The target is a bacterial type II toxin-antitoxin system toxin of the RelE/ParE family.

Target sequence: MLRWLDAALADLRAIKKYIAEENPDAARRVIASIRSETNILLNQSTIGRVGRIADTRELVMSQYPYIVAYRELNGEVQILAVVHTSRRWPEQLAKTKK

Starting antibody Fv, numbered sequentially along each chain: VH: QVQLKQSGPGLVQPSQSLSITCTVSGFSGTLGFFHWVRQSPGKGLEWLGVIFRDGGTDYNTPFTSRLSINKDNSKSQVFFKMNSLQSNDTAIYYCARYGSPYSAALGYWGQGTLVTVSA VL: DILLTQSPVILSVSPGERVSFSCRASQSINRQLHWYQQRTNGSPRLLIKYATTLVDGIPSRFSGSGSGTDFTLSINSVESEDIADYYCQQMLYPPITFGAGTKLELK

The predicted pose of the binder on its target:
């Protein structure tokens, strides 16, 4: 089972709004791509690299500058955040999840 | 079509400050994700920092104490200021932007500003 | 910081030959690797994004391959206008880093 936590859903909404200011069609495509690539974690929850935050992993998007932070807890894959690669990562994630 | 035009070349005395203005045309919306990169024979292409849409900045570690990036959205301008220049700061300075808000690839580049720090 | 090592330093070829530029990352960067061309007195020009995606307006003789740590830019038939320096660049984590470049020259 894969679950998007509220903070990760908020990240997706912010990304969509941000991109749509310049290109609404691209915003839809980027969000769809992030969701689609993240679904691989249903079958391969260890495919992501070990995360910068303890007990997390990171799935790097193949065509866009986004990283999906996640963890596996009690057989559930939980999506914690979606962060742009140009942003410093640990500060934002630590504030959201601690 | 987005275009980035930089203020002209400069001769700077040691220990003085450098200021470069990047003027943006063909872009609508809030200015963001503008990067500064310099190029020198000794160090090649070297990333200096970025300003985000909300005005937040991130600077490469060696430059954090002397670099300031700002913007004025109403004038379509991004400003670069670096203090305490020495001869090894002689380089061509570029402003650059992602080709889109969903790319980390720098698709738009200014023409470059040659900065010479006199000996 | 993620280091990018480009090789060779200089490529000398005849027009029409195929050439390949190598870029190696100090750690896996997945596909977060971009290629730039810089002609004499010019600004960098984006050629390939995300290791393999050709940018609109770039000639189809350019291609990119690789993932992880080993990346290649190729020109399948070099033209005189391709004389330039070529750089790889990553932004998986700040800071952005660039390779030292490979110079392409004609024999």
């Amino acid at each position: 089972m894969l679950r998007w936590l509220d903070a990760a859903l908020a990240d997706l909404r912010a990304i969509k709004k941000y991109i749509a200011e310049e290109n609404p069609d691209a915003a839809r495509r980027v969000i769809a791509s992030i969701r689609s690539e993240t679904n691989i974690l249903l079958n391969q929850s260890t495919i992501g690299r070990v995360g910068r935050i303890a007990d997390t992993r990171e799935l790097v998007m193949s065509q866009y500058p986004y990283i999906v932070a996640y963890r596996e807890l009690n057989g559930e894959v939980q999506i914690l955040a979606v962060v742009h690669t140009s942003r410093r990562w640990p500060e934002q994630l630590a504030k959201t999840k601690k | 079509q987005v275009q980035l035009k930089q203020s002209g070349p400069g001769l700077v005395q040691p220990s003085q400050s450098l200021s470069i203005t990047c003027t943006v045309s063909g872009f609508s919306g809030t200015l963001g994700f503008f990067h500064w990169v310099r190029q020198s024979p000794g160090k090649g292409l070297e990333w200096l920092g970025v300003i985000f849409r909300d005005g937040g900045t991130d600077y490469n570690t060696p430059f954090t104490s002397r670099l300031s990036i700002n913007k004025d959205n109403s004038k379509s301008q991004v400003f670069f200021k670096m203090n305490s220049l020495q001869s090894n700061d002689t380089a061509i300075y570029y402003c650059a932007r992602y080709g889109s808000p969903y790319s980390a690839a720098l698709g738009y580049w200014g023409q470059g500003t040659l900065v010479t720090v006199s000996a | 910081d993620i280091l990018l090592t480009q090789s060779p330093v200089i490529l000398s070829v005849s027009p029409g030959e195929r050439v390949s530029f190598s870029c190696r990352a100090s750690q896996s960067i997945n596909r977060q690797l971009h290629w730039y061309q810089q002609r004499t007195n010019g600004s960098p020009r984006l050629l390939i994004k995300y290791a393999t995606t050709l940018v609109d307006g770039i000639p189809s003789r350019f291609s990119g391959s690789g993932s992880g740590t080993d990346f290649t830019l190729s020109i399948n038939s070099v033209e005189s206008e391709d004389i330039a320096d070529y750089y790889c660049q990553q932004m998986l984590y700040p800071p952005i880093t660039f390779g030292a470049g490979t110079k392409l020259e004609l024999k």

Nothing here rests on a binding measurement; every structure and every effect is a prediction.

We begin with heavy-chain p.Gly29Lys, in CDR-H1. Predicted affinity after this substitution stands above that of the starting design. Glycine only grazes target Glu21, whereas lysine hydrogen-bonds to its backbone. A positive side chain may also suit this acidic stretch of helix. The variant becomes our incumbent, the design to beat.

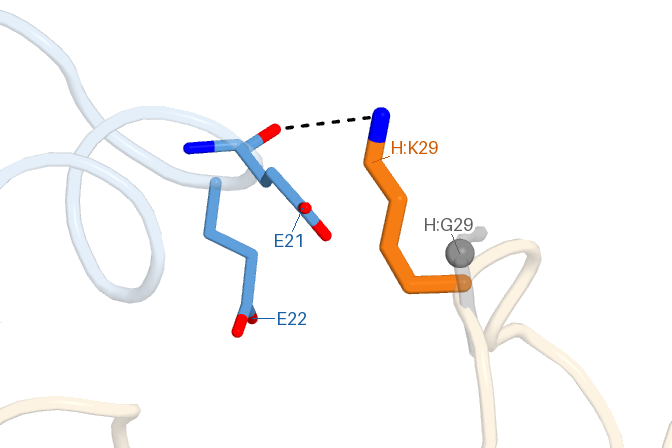
Heavy-chain p.Gly29Lys beside target Glu21 and Glu22, with the old side chain gray, the new one orange and target residues blue. These views use one predicted model apiece and draw its polar contacts as dashes; the text goes by what most predictions agree on, which may be fewer bonds.

Trial 2 pairs heavy-chain p.Pro101Leu and p.Tyr102Ser, in CDR-H3. The modelled bond with the target is stronger than in the incumbent. Leucine keeps proline's packing against target Tyr18, Ile19 and Glu22, and adds a backbone hydrogen bond to Glu22, plausibly through the amide hydrogen that proline lacks. Serine keeps target Ile19 but gives up tyrosine's contacts with Ala26, Val30 and Tyr64. We cannot divide the credit, and both carry forward.

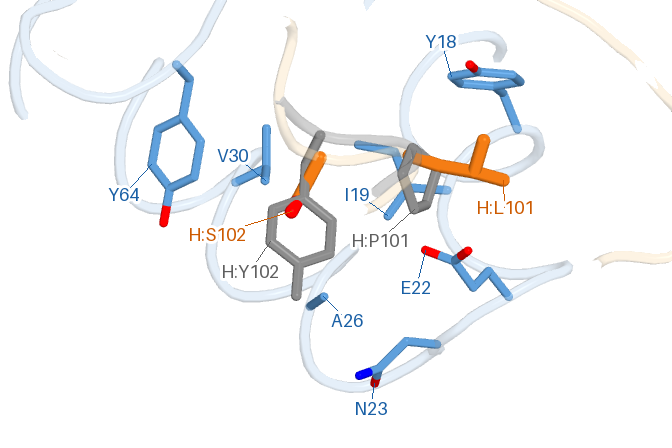
Heavy-chain p.Pro101Leu and p.Tyr102Ser with target Tyr18, Ile19, Glu22, Ala26, Val30 and Tyr64.

Next come heavy-chain p.Phe33Leu and light-chain p.Tyr93Lys. Together they sharply decrease predicted affinity. Phenylalanine spans target Tyr18, His84 and Ser86; leucine reaches only Tyr18. Tyrosine hydrogen-bonds to target Arg49 and Glu58 and lies against Arg52 and Ile67; lysine loses all this and puts a positive charge near Arg49. Either change could hurt, and we keep neither.

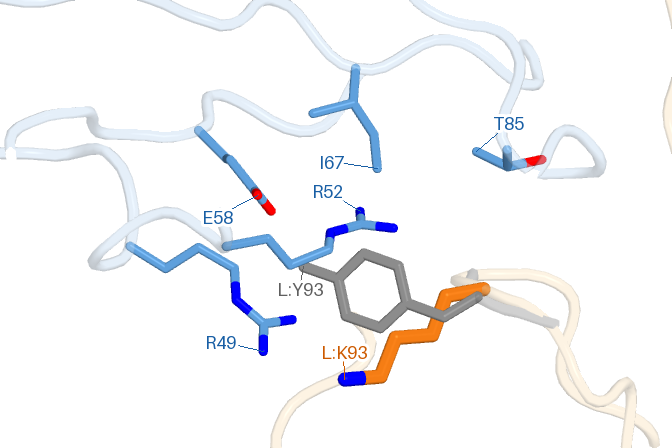
Light-chain p.Tyr93Lys among target Arg49, Arg52, Glu58 and Ile67.

After light-chain p.Asn30Phe, in CDR-L1, we expect rough parity in affinity with the incumbent. Both residues touch target Val60, but the ring rests against target Arg49 where asparagine makes a hydrogen bond. Light-chain Ser28 also loses its backbone bond to that arginine. New packing may offset lost polar contacts, and asparagine stays.

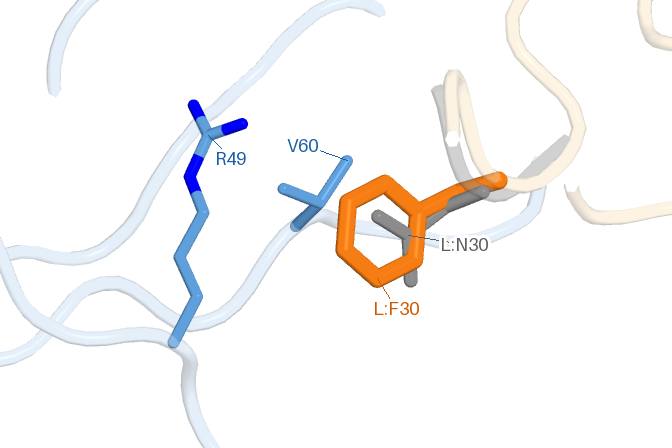
Light-chain p.Asn30Phe beside target Arg49 and Val60.

Trial 5 combines heavy-chain p.Asp54Ser and p.Leu101Gln with light-chain p.Leu92Pro and p.Pro94Ala. This variant shows greatly reduced binding in the model. Serine forfeits the salt bridge to target Arg87, and glutamine gains a hydrogen bond to the target's Tyr18 backbone but leaves Ile19. Light-chain Pro92 loses target Ile67, while Ala94 loses Ser86 and Arg87, and heavy-chain Arg97 no longer pairs with target Glu22. Hydrogen bonds gained elsewhere apparently cannot compensate, so the incumbent stands.

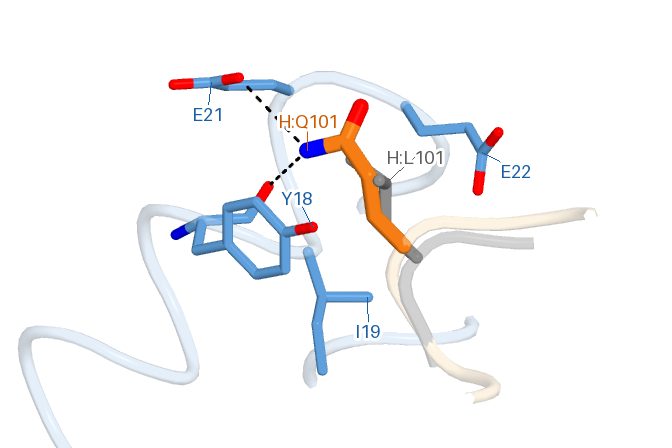
Heavy-chain p.Leu101Gln with target Tyr18, Ile19, Glu21 and Glu22.

Now take heavy-chain p.Leu101Ile alone. It appears to impair predicted binding. Isoleucine makes the same contacts with target Tyr18, Ile19 and Glu22, so these do not explain the result. Farther away, contacts are both gained and lost, including the hydrogen bond from light-chain Tyr93 to target Arg49. Perhaps branching nearer the backbone shifts the loop's fit. Leucine stays.

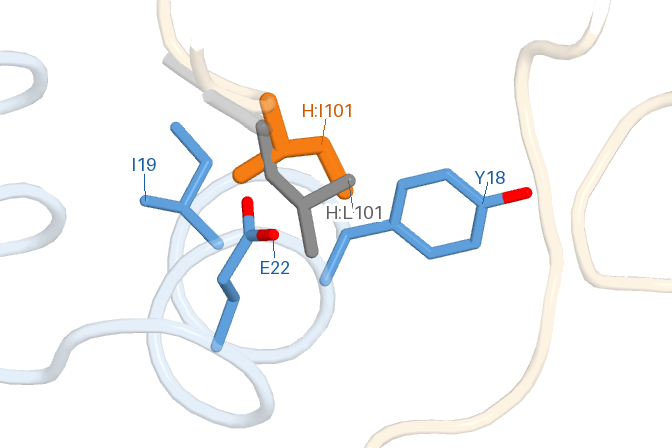
Heavy-chain p.Leu101Ile against target Tyr18, Ile19 and Glu22.

Trial 7 brings heavy-chain p.Asp58Tyr and light-chain p.Gln32Leu. Computed affinity stands below the incumbent's. Tyrosine trades a salt bridge with target Arg88 for packing along Arg87 and Arg88. Glutamine hydrogen-bonds to the backbone of target Met61 and Tyr64, which leucine's side chain cannot do, and leucine only brushes this loop. That is a plausible cost, though it is not isolated. Both substitutions are set aside.

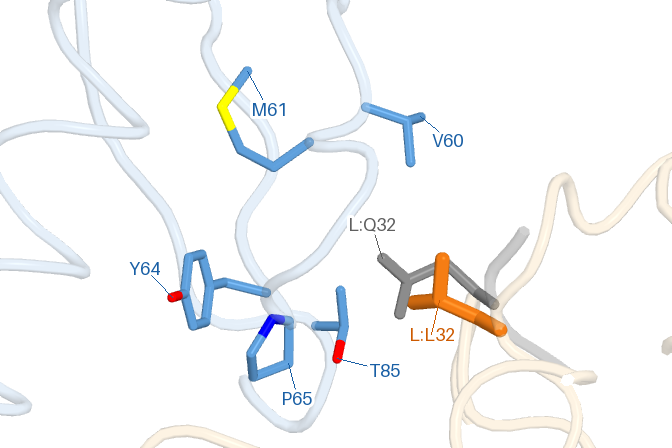
Light-chain p.Gln32Leu with target Val60, Met61, Tyr64, Pro65 and Thr85.

We turn to heavy-chain p.Tyr98Phe, p.Ser100Trp and p.Leu101Phe, with light-chain p.Ser28Thr. The predicted bond with the target is much weaker than in the incumbent. Without a hydroxyl, heavy-chain Phe98 loses the hydrogen bond to target Ser86. Tryptophan adds packing against target Glu22 and Asn23, but heavy-chain Phe101 moves toward Ala26, abandoning Tyr18 and Glu22. Threonine preserves the backbone bond to target Arg49. The added bulk may displace CDR-H3, and nothing carries forward.

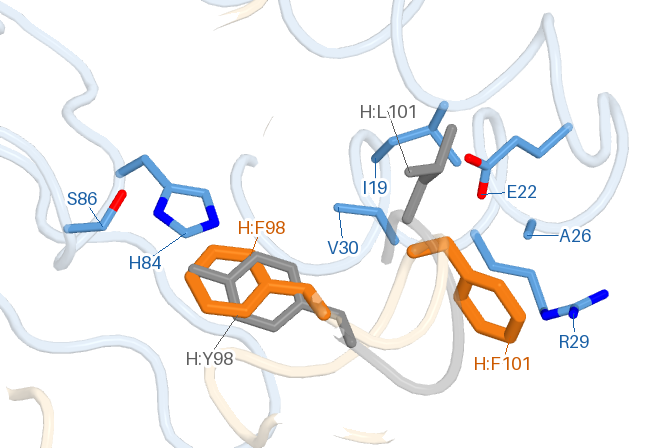
Heavy-chain p.Leu101Phe and p.Tyr98Phe with target Ile19, Glu22, Ala26, His84 and Ser86.

Trial 9 introduces heavy-chain p.Ser103Arg and light-chain p.Leu92Arg. These changes greatly decrease computed affinity, and the complex cannot be placed reliably, so we have only the old contacts to go on. Serine skims target Pro65, while leucine sits against target Val60 and Ile67. Arginine probably suits that hydrophobic patch poorly, especially with target Arg49 nearby. We retain the incumbent.

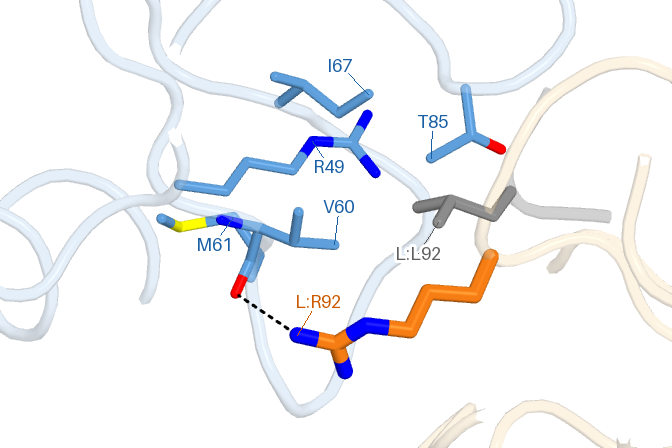
Light-chain p.Leu92Arg near target Arg49, Val60 and Ile67.

After heavy-chain p.Arg97Leu and p.Ser103Leu, with light-chain p.Gln32Asp and p.Pro95Val, we expect a large loss in affinity. Again the binding geometry is uncertain. Leucine cannot replace arginine's salt bridge to target Glu22, and aspartate cannot donate hydrogen bonds to the target backbone as glutamine can. The original serine and proline make only glancing contact with target Pro65 and Arg88, respectively. No single cause can be assigned, and the set is dropped.

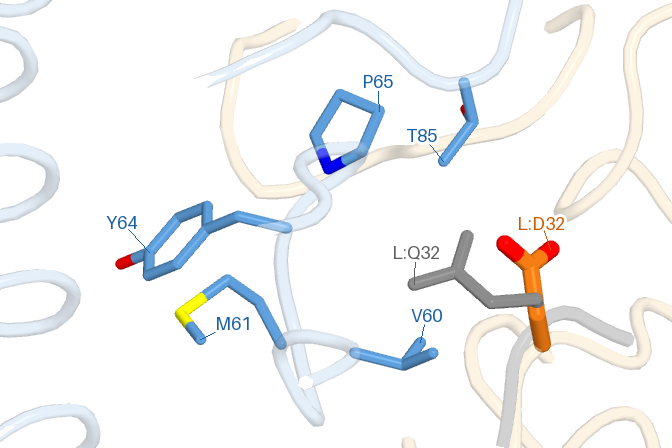
Light-chain p.Gln32Asp, laid onto the incumbent's pose, near target Val60, Met61 and Tyr64.

Trial 11 combines heavy-chain p.Leu31Ser, p.Phe52Trp and p.Asp58Tyr with light-chain p.Ile96His. The variant shows improved binding in the model. In CDR-H2, phenylalanine lies against target Ser86 and Arg87; tryptophan hydrogen-bonds to the Ser86 backbone and covers both Arg87 and Arg88. Tyrosine also meets Arg88, without the salt bridge, and aromatic faces generally suit arginine. Serine and histidine, replacing residues with no lasting contact, lightly touch target Glu21 and the Thr85–Ser86 stretch, respectively.

All four enter the new incumbent and share the credit. Notice that p.Asp58Tyr also appears in trial 7, so a combination's outcome need not describe each member.

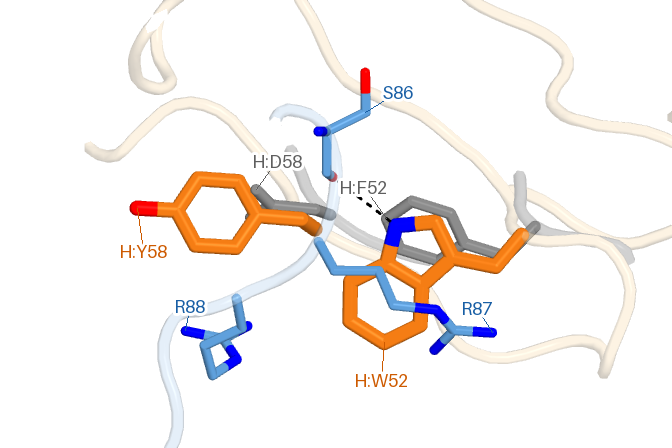
Heavy-chain p.Phe52Trp and p.Asp58Tyr with target Ser86, Arg87 and Arg88.

Next are heavy-chain p.Tyr98Arg and p.Ala104Leu. The pair appears to impair predicted binding severely. Arginine gives up tyrosine's packing against target His84 and its hydrogen bond to Ser86, merely brushing Tyr18. Leucine keeps alanine's contact with target Pro65 and extends to His84 and Ser86, but apparently does not make up for the tyrosine. Neither is kept.

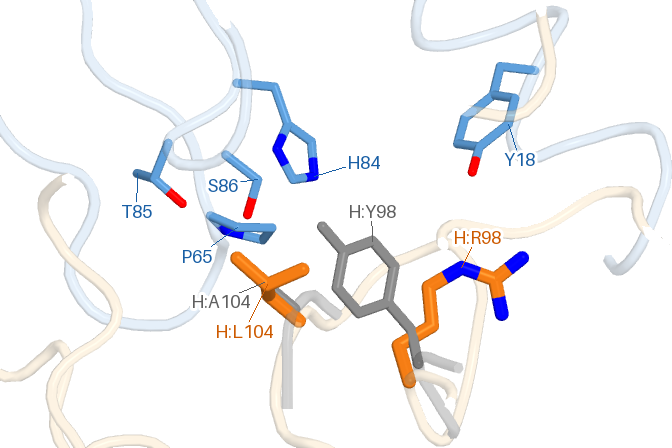
Heavy-chain p.Tyr98Arg and p.Ala104Leu with target Tyr18, Pro65, His84 and Ser86.

With heavy-chain p.Tyr58Ile, predicted affinity stands about level with the incumbent's. Isoleucine still packs against target Arg88 and adds Arg87, while heavy-chain Trp52 loses its Ser86 hydrogen bond and its Arg88 contact. So a ring at heavy-chain position 58 seems dispensable, although tyrosine stays.

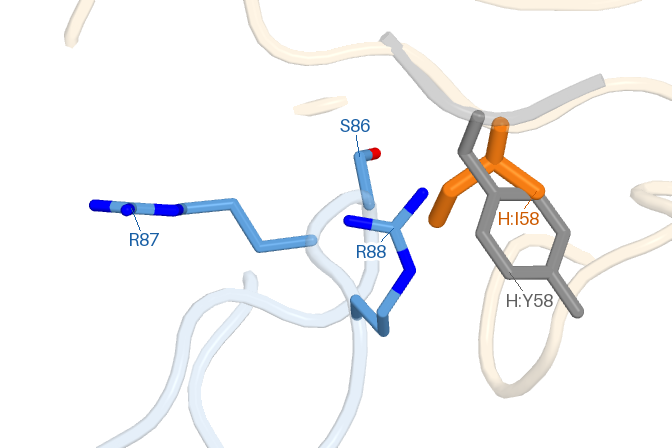
Heavy-chain p.Tyr58Ile beside target Ser86, Arg87 and Arg88.

In the light-chain p.Met91Phe variant, the modelled bond with the target is weaker than in the incumbent. This CDR-L3 position keeps its backbone hydrogen bond to target Thr85, but heavy-chain Trp52 loses the same contacts as in the previous trial, and light-chain Arg31 leaves target Ser62. The rigid ring may disturb its neighbours, though the contacts do not settle this. Methionine remains.

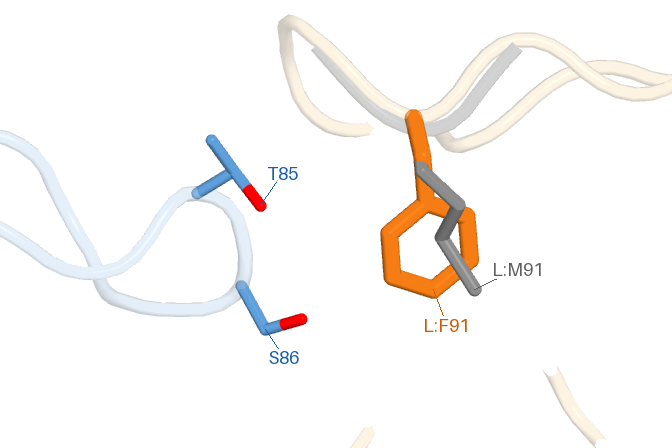
Light-chain p.Met91Phe beside target Thr85 and Ser86.

Trial 15 joins heavy-chain p.Arg53Pro and p.Tyr98Glu to light-chain p.Leu92Trp and p.Tyr93His. These changes steeply decrease predicted affinity. Proline loses arginine's salt bridge to target Glu21 and its packing against Tyr18. Glutamate hydrogen-bonds to target His84 and Ser86 but lacks the ring's packing. Tryptophan exchanges target Ile67 for Arg49, and histidine retains only Arg52. Light-chain Ser28 and Asn30 also lose their bonds to target Arg49. The damage may be cumulative, and the incumbent holds.

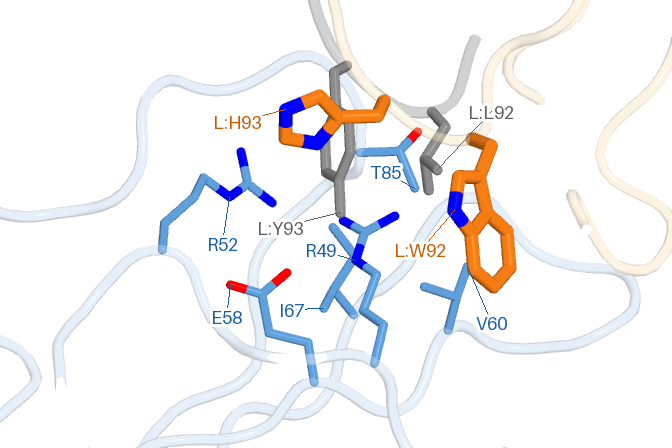
Light-chain p.Leu92Trp and p.Tyr93His with target Arg49, Arg52, Val60 and Ile67.

After heavy-chain p.His35Leu and light-chain p.Arg31Asp, we expect a large loss in affinity, and no dependable arrangement of the complex emerges. In the incumbent, histidine just reaches target Ser86 and arginine rests against target Ser62. Such modest contacts do not explain the loss, and both substitutions are discarded.

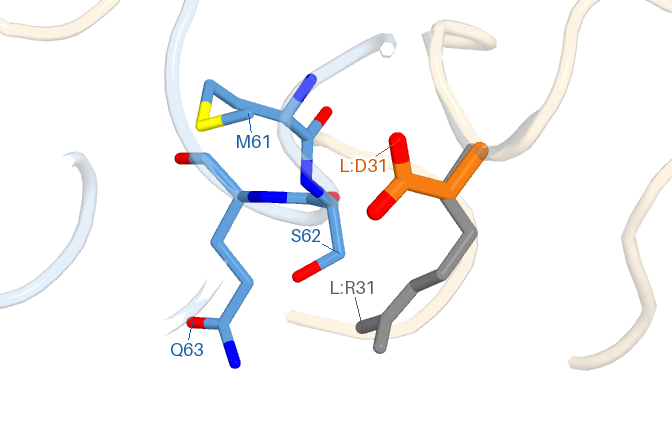
Light-chain p.Arg31Asp, laid onto the incumbent's pose, near target Met61, Ser62 and Gln63.

The best design overall is therefore that of trial 11, with a confidently modelled interface and predicted binding far better than at the start. It carries heavy-chain p.Gly29Lys, p.Leu31Ser, p.Phe52Trp, p.Asp58Tyr, p.Pro101Leu and p.Tyr102Ser, plus light-chain p.Ile96His.

Final sequence: VH: QVQLKQSGPGLVQPSQSLSITCTVSGFSKTSGFFHWVRQSPGKGLEWLGVIWRDGGTYYNTPFTSRLSINKDNSKSQVFFKMNSLQSNDTAIYYCARYGSLSSAALGYWGQGTLVTVSA VL: DILLTQSPVILSVSPGERVSFSCRASQSINRQLHWYQQRTNGSPRLLIKYATTLVDGIPSRFSGSGSGTDFTLSINSVESEDIADYYCQQMLYPPHTFGAGTKLELK

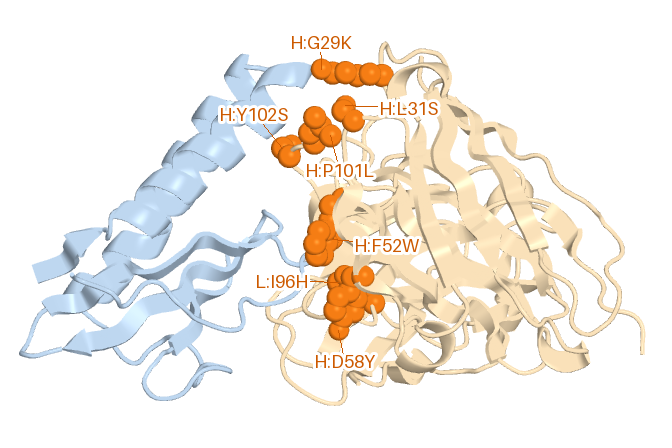
The final complex, with the target pale blue, the binder pale orange and side chains that differ from the start as orange spheres.

So what does this target want? At its Tyr18–Glu22 helix, the predictions favor leucine at heavy-chain 101 and positive partners for the glutamates, heavy-chain Arg53 and Arg97. Lysine at heavy-chain 29 is favored too, although its hydrogen bond is not evident in the final model. Along target His84–Arg88, they favor aromatic heavy-chain Phe33, Trp52 and Tyr98, with Asp54 opposite target Arg87, and either tyrosine or isoleucine at heavy-chain 58.

On the light chain, they favor hydrophobic Leu92 against target Val60 and Ile67, Gln32 to bond with the target backbone, and Tyr93 beside target Arg49 and Arg52. Light-chain position 30 accepts asparagine or phenylalanine.

The predictions disfavor isoleucine at heavy-chain 101 and phenylalanine at light-chain 91. More tentatively, because these changes come only in combinations, they argue against positive charge at light-chain 92 or 93, crowding CDR-H3, and giving up heavy-chain Tyr98, light-chain Gln32 or the salt bridges to the target's glutamates.